# Substitutions in a nanobody against ribosomal protein uS15

The target was small ribosomal subunit protein uS15.

Target sequence: MTVSKERKAELTAEFGATPQDTGNPRVQVAILTERIRELTEHMKSHQKDFHTRRGLLMLVGRRRRLLSYIKKNDILEYRELIAKLGIRDNIQ

Starting nanobody, numbered sequentially along the chain: QLQLVESGGGLVQAGGSLRLSCTASGSISIAGWFRQGPGKEREFVAVISRDGGTAYYVDSVKGRFTISRDNAKNTLYLQMNSLKSEDTAVYYCAAKVSPPTPKQYWGKGTRVTVSS

Here is the predicted structure of the unmutated complex.
């Protein structure tokens, strides 16, 4: 379950400060969200694929930590990001 | 340093309307409105993209409030319709400069009181 090189470049351009800004927390959240969506669809038809389920839970945890960081440091960017990506506001 | 000045607050009866303005001392990028009700923490109300093309709202105000901007005037607006007593709060404008830097700037707020 990987996001293509071309798709990562699109997300970096959209969410980063420059096209090379791959370490930006916003870019990482966008990439993680796409991976989480793909794995979630996979799990609908492969409910006993426990390896993939564990991977999905790890990605959700990583995204939650990045979102918490962004919310703490940049509330306007946090609000736009979660709305743009369709993520529920459950970060405390 | 960016300065933000809100205006347009006041006393209004439930079901009424108010239009808030926030004038910036320079060009603004992403911007939004927050509010703080009595005894409550500041909460998100609305955010609008730099170009004004997309806007996002907290669920409790969808369909009643409209955020907009006029970049030629460095001004952000919040049109508030069908006001309810729970909308009573100090409303704060927040924005980042354009071109964007990490720092977010806040206004001093404008009070909105909705009477029943």
């Amino acid at each position: 379950m990987t996001v293509s090189k071309e798709r990562k470049a699109e997300l970096t351009a959209e969410f980063g400060a420059t096209p090379q800004d791959t370490g930006n927390p916003r870019v990482q959240v966008a990439i993680l969200t796409e991976r989480i969506r793909e794995l979630t669809e996979h799990m609908k038809s492969h409910q006993k694929d426990f390896h993939t389920r564990r991977g999905l839970l790890m990605l959700v945890g990583r995204r939650r930590r990045l979102l918490s960081y962004i919310k703490k440091n940049d509330i306007l960017e946090y609000r736009e990001l979660i709305a743009k990506l369709g993520i529920r506001d459950n970060i405390q | 340093q960016l300065q933000l000045v809100e205006s347009g607050g006041g006393l209004v009866q439930a079901g009424g309307s108010l239009r808030l303005s926030c004038t910036a001392s320079g060009s603004i990028s992403i911007a939004g409105w927050f509010r703080q009700g009595p005894g409550k923490e500041r909460e998100f109300v609305a955010v609008i993209s730099r170009d004004g093309g997309t806007a996002y709202y907290v669920d409790s105000v969808k369909g009643r409030f409209t955020i907009s901007r006029d970049n030629a005037k460095n001004t952000l607006y919040l049109q508030m319709n069908s006001l309810k007593s729970e909308d009573t709060a100090v409303y704060y404008c927040a924005a980042k400069v354009s071109p964007p830097t990490p720092k977010q700037y806040w206004g001093k707020g404008t009070r909105v009181t909705v009477s029943s």

All structures and binding effects here came from computation, not from experiment.

## K96R

The first mutant replaced the binder's K96, in CDR3, with arginine. The lysine had formed salt bridges with target D74 and E77. The substitution was predicted to diminish binding, so the starting design remained the baseline. The mutant could not be placed confidently on the target. Since the charge was preserved, the broader guanidinium group may have fitted poorly.

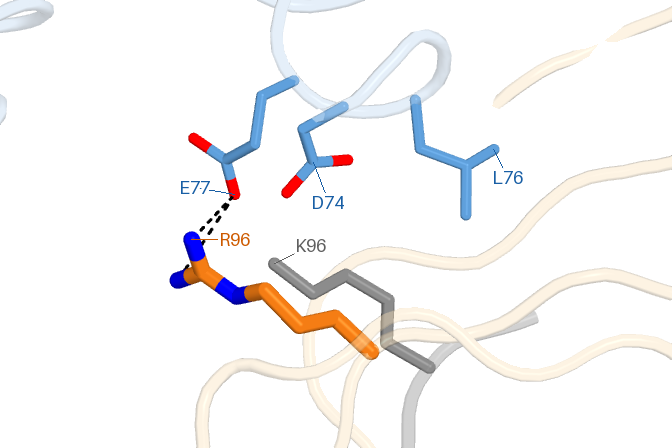
K96R near target D74, L76 and E77, with the old side chain gray, the new one orange and target residues blue. Here and below, any dashes link polar atoms that lie close in one sampled model; the text counts only contacts that most of the models share.

## S49Y

Binder S49, in CDR2, only grazed target E80 before it was changed to tyrosine. This mutant was also predicted to diminish binding and was dropped. No reliable pose emerged, leaving crowding by the large ring as only a possible explanation.

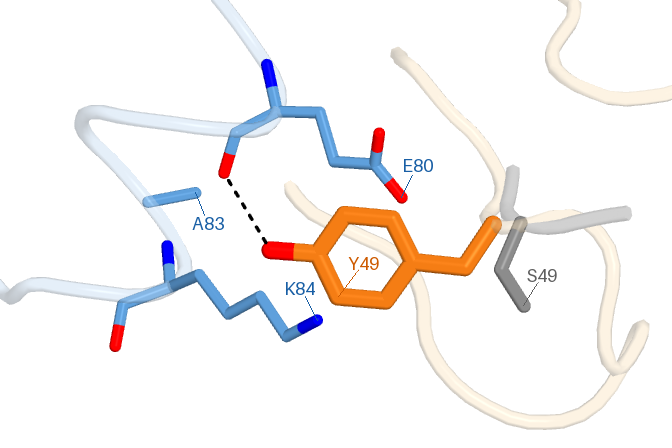
S49Y beside target E80, A83 and K84.

## P99R

Arginine replaced the binder's P99, a CDR3 residue with no consistent target contact. The substitution was predicted to boost binding and entered the baseline. R99 formed salt bridges with target E77 and E80. Reaching these acids on the helix apparently outweighed its closeness to the positively charged target R26.

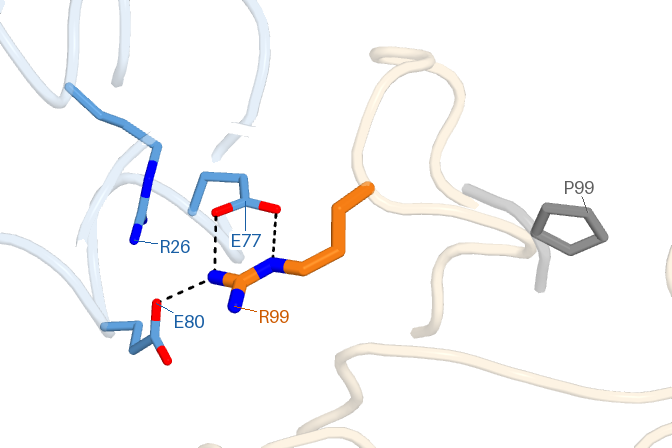
P99R with target R26, E77 and E80, the old binder laid onto the new pose.

## I30R

In CDR1, binder I30 lay against target L76, E77 and E80. Changing it to arginine was predicted to diminish binding, and isoleucine stayed. R30 kept those contacts and added a salt bridge to E80, but binder K96 and R99 both lost theirs to E77. Another positive charge may have competed for an acidic patch that already had partners.

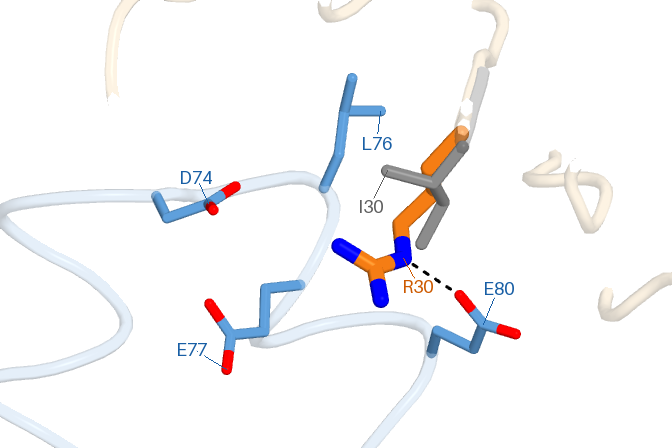
I30R among target D74, L76, E77 and E80.

## Q104Y

Near the end of CDR3, binder Q104 rested on target D74 and hydrogen-bonded to the backbone of I75 and L76. Tyrosine here was predicted to diminish binding sharply, leaving the baseline unchanged. The modelled complex was too uncertain to assign contacts. A bulky ring probably could not reproduce the amide's approach to the target backbone.

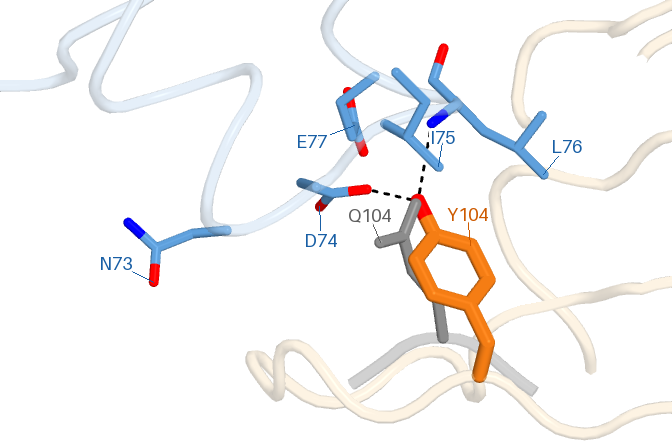
Q104Y alongside target N73 through E77.

## Q104N

The next mutant shortened the same glutamine, which touched target D74 and the adjoining backbone, to asparagine. A large boost in binding was predicted, and N104 joined R99 in the baseline.

N104 kept the hydrogen bonds to the backbone of target I75 and L76, added one to D74 and packed against L76. Elsewhere, binder S49 settled against target E80, and binder R50 paired with target E77 despite nearing target R26, while binder K96 lost its E77 bridge. The shorter amide may have fitted the start of the target helix more snugly, helping CDR2 to engage.

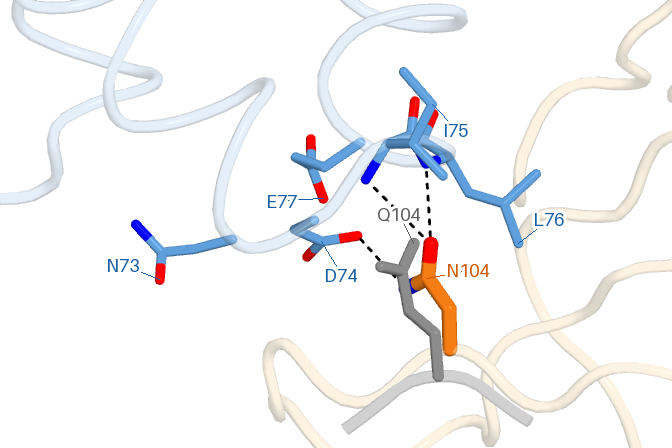
Q104N next to target N73, D74, I75, L76 and E77.

## G32D

Binder G32, at the end of CDR1, had only marginal contact with target L76. Aspartate in its place was predicted to diminish binding greatly and was not kept. D32 pressed against L76, while binder F34 lost its packing with target I75 and binder N104 its hydrogen bond to that residue's backbone. A carboxylate beside leucine was probably costly to desolvate, and its bulk may have displaced its neighbours.

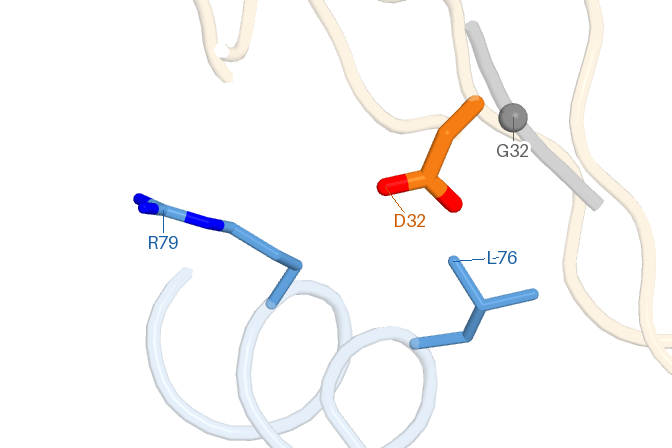
G32D near target L76 and R79.

## N104H

Histidine replaced binder N104, which had hydrogen-bonded to target D74 and the backbone of I75 and L76. Predicted binding diminished steeply, so the baseline held. H104 still bonded to D74 and the L76 backbone, but not to I75. Binder K96 regained its bridge to target E77 as binder R50 lost its own, and binder S49 left target E80. The ring seemed to disturb the arrangement that asparagine supported.

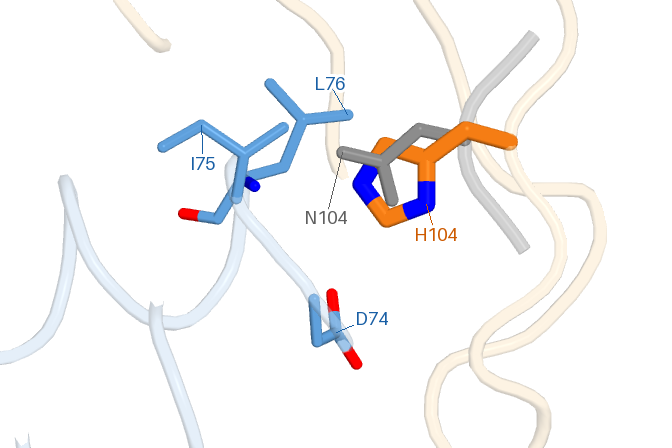
N104H with target D74, I75 and L76.

## Y56R

Just beyond CDR2, binder Y56 leaned on target A83. Its substitution with arginine was predicted to boost binding, and the baseline now carried R56, R99 and N104. R56 packed against target I82 and A83 and hydrogen-bonded to the backbone of I82 and I87. Nearby, binder D51 gained a salt bridge to target K84, and binder T54 met target A83 and K84. Arginine likely suited this spot because a helix end exposes backbone carbonyls that a long hydrogen-bond donor can reach.

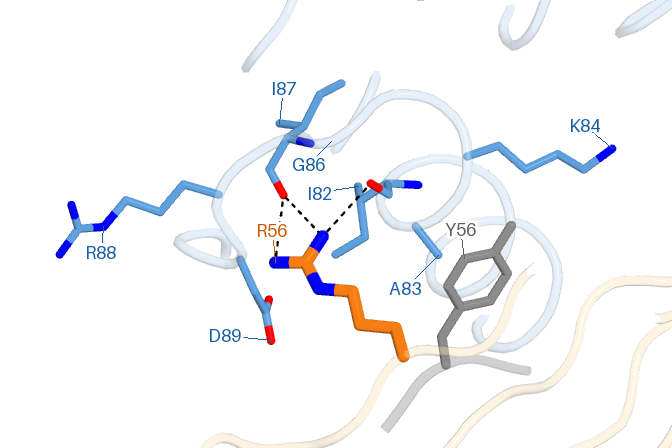
Y56R beside target I82, A83, K84 and loop residues G86 through D89.

## K96A

Binder K96, now lying against target D74, L76 and E77 and salt-bridged to D74, was cut back to alanine. This was predicted to diminish binding severely, and lysine was retained. A96 scarcely reached L76, and binder R50 lost its bridge to target E77, although binder R99 gained one to target E80. Losing both lysine's charge and its aliphatic packing probably accounted for the drop.

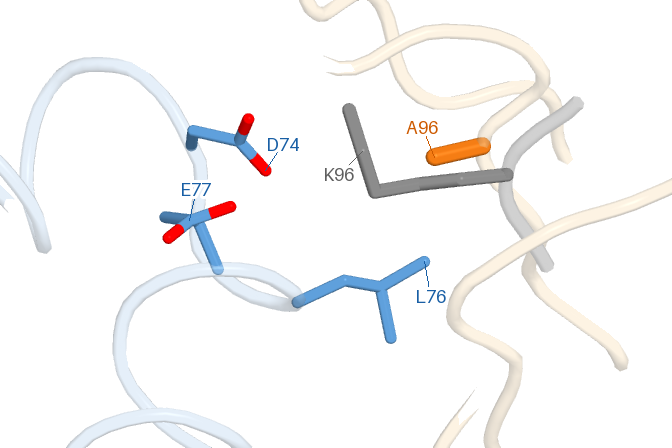
K96A facing target D74, L76 and E77.

## R56H

This mutant put histidine in place of binder R56, which had touched target I82 and A83 and bonded to the backbone of I82 and I87. Binding was predicted to diminish, so arginine stayed. H56 contacted only A83, much as tyrosine had, and binder R50 lost its bridge to target E77. Neither ring appeared able to reach the target backbone as arginine did.

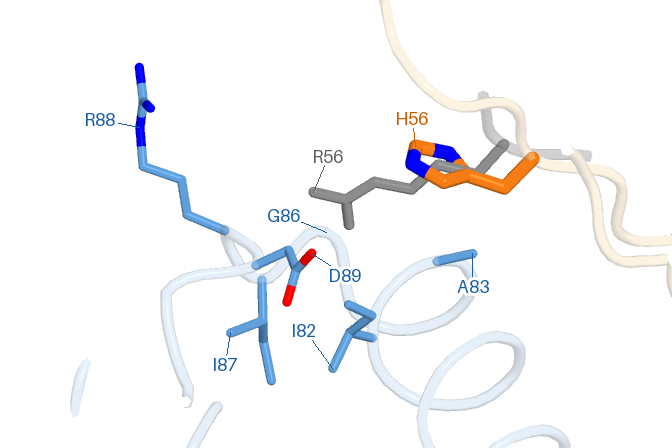
R56H near target I82, A83 and G86 through D89.

## N104D

In the baseline, binder N104 hydrogen-bonded to target D74 and the L76 backbone. Swapping it for aspartate was predicted to diminish binding, and the mutant was set aside. D104 still packed against L76 but lost the hydrogen bonds and brought a negative charge close to D74. With size nearly unchanged, repulsion and the missing amide donor were the likely causes.

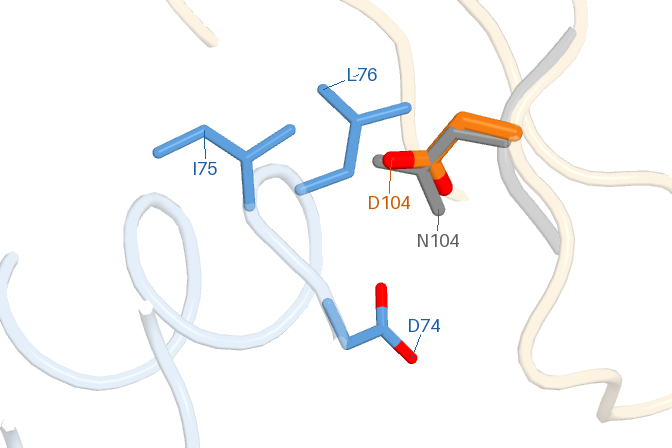
N104D beside target D74, I75 and L76.

## N104M

Methionine was next to replace binder N104, the polar partner of target D74 and the L76 backbone. The prediction was for greatly diminished binding, and the baseline stood. No dependable model of the complex resulted, but methionine's inability to donate side-chain hydrogen bonds offered a plausible reason.

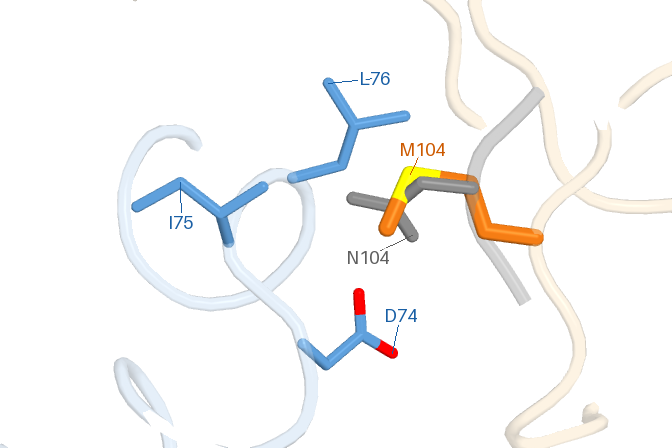
N104M near target D74, I75 and L76.

## D51S

Binder D51, in CDR2, formed a salt bridge with target K84. Serine at this position was predicted to diminish binding and was not carried forward. S51 made no lasting target contact, and neighbouring binder R50 lost its bridge to target E77 and its backbone hydrogen bond to target E80. The charge pair with K84 may have helped hold the loop in place.

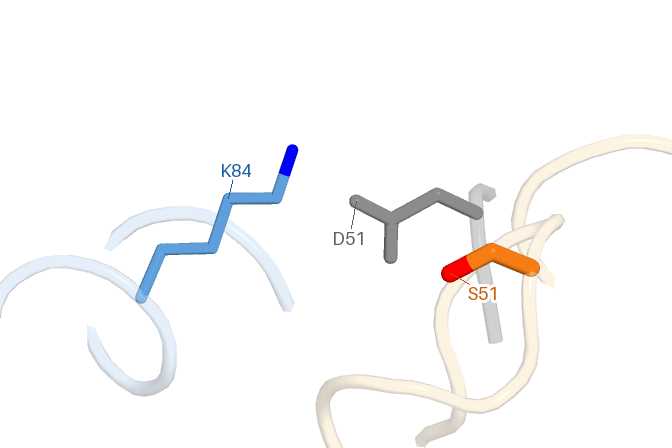
D51S with target K84.

## N104Q

Binder N104, bonded to target D74 and the L76 backbone, was returned to glutamine, this time with R56 present. The reversion was predicted to diminish binding strongly, so asparagine remained. Q104 bonded to the backbone of target I75 and L76 but merely packed against D74. Binder R50 lost its E77 bridge and E80 hydrogen bond, while binder K96 regained its E77 bridge. As both residues were amides, side-chain length seemed to matter.

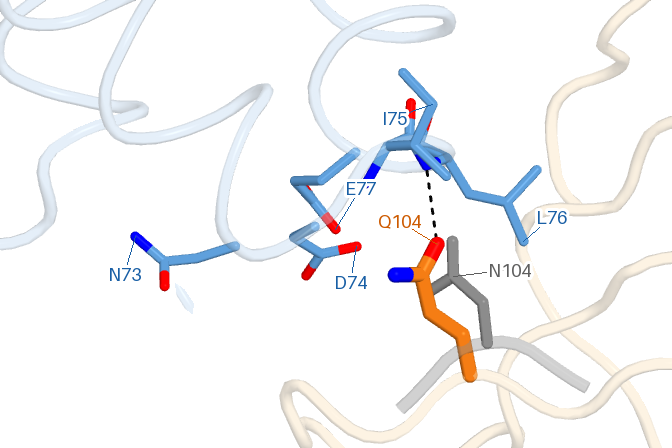
N104Q alongside target N73 through E77.

## I30F

Phenylalanine replaced binder I30, which sat against target L76, E77 and E80. This substitution was predicted to diminish binding substantially and was discarded. The pose shifted, with F30 touching target L76, R79 and E80. Binder S49 lost contact with E80, and the E77 bridge passed from binder R50 to K96. The ring was probably too large to fit without moving the nanobody.

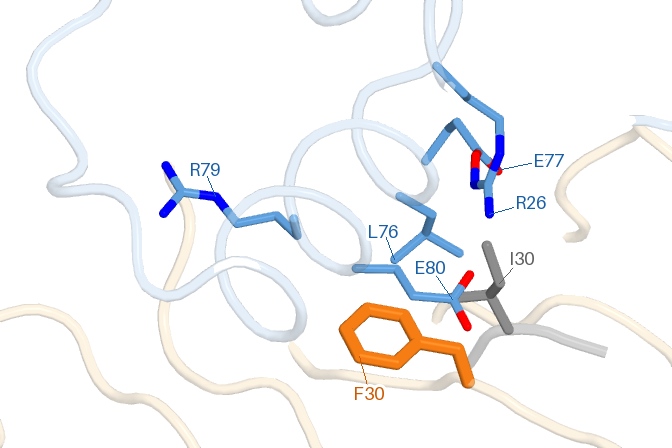
I30F among target R26, L76, E77, R79 and E80.

## The design with Y56R, P99R and Q104N

The best design combined Y56R, P99R and Q104N. Together they were predicted to boost binding greatly over the start, and the interface was modelled with confidence.

Final sequence: QLQLVESGGGLVQAGGSLRLSCTASGSISIAGWFRQGPGKEREFVAVISRDGGTARYVDSVKGRFTISRDNAKNTLYLQMNSLKSEDTAVYYCAAKVSRPTPKNYWGKGTRVTVSS

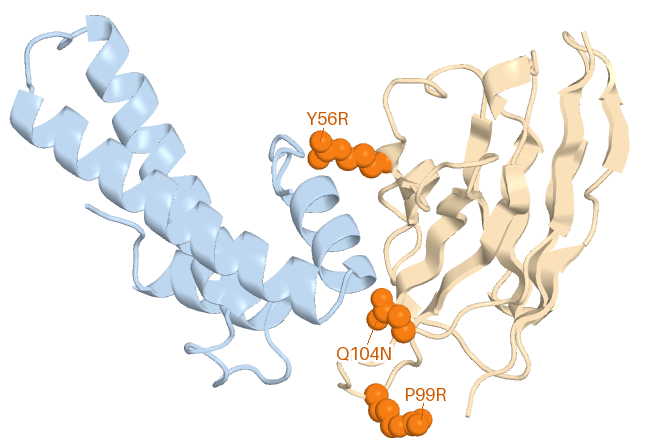
The whole final complex, with the target pale blue, the binder pale orange and the Y56R, P99R and Q104N side chains as orange spheres.

## What the target wanted from a binder

The predictions favored a binder that held both ends of the target helix running from I75 to K84. At its start, binder position 104 did best with asparagine, a short, neutral donor for target D74 and the nearby backbone. At the other end, binder position 56 favored arginine, which reached the backbone of target I82 and I87.

Between them, binder I30, F34, A94 and W106 covered the hydrophobic target residues I75 and L76, while binder F44 and V47 lay against target R79. Well-placed charges were also favored: binder K96 for target D74, binder R50 for target E77 and E80, and binder D51 for target K84. Binder R99 helped when introduced but had no steady contact in the final model, so its continuing role was uncertain.

The predictions argued against large rings at binder positions 30, 49 and 104, aspartate at 32 or 104, and a longer chain at 104. They also disfavored removing the charges at 51, 56 or 96. Positive charge alone was not enough near the target's acids, since arginine fared worse than isoleucine at 30 and worse than lysine at 96.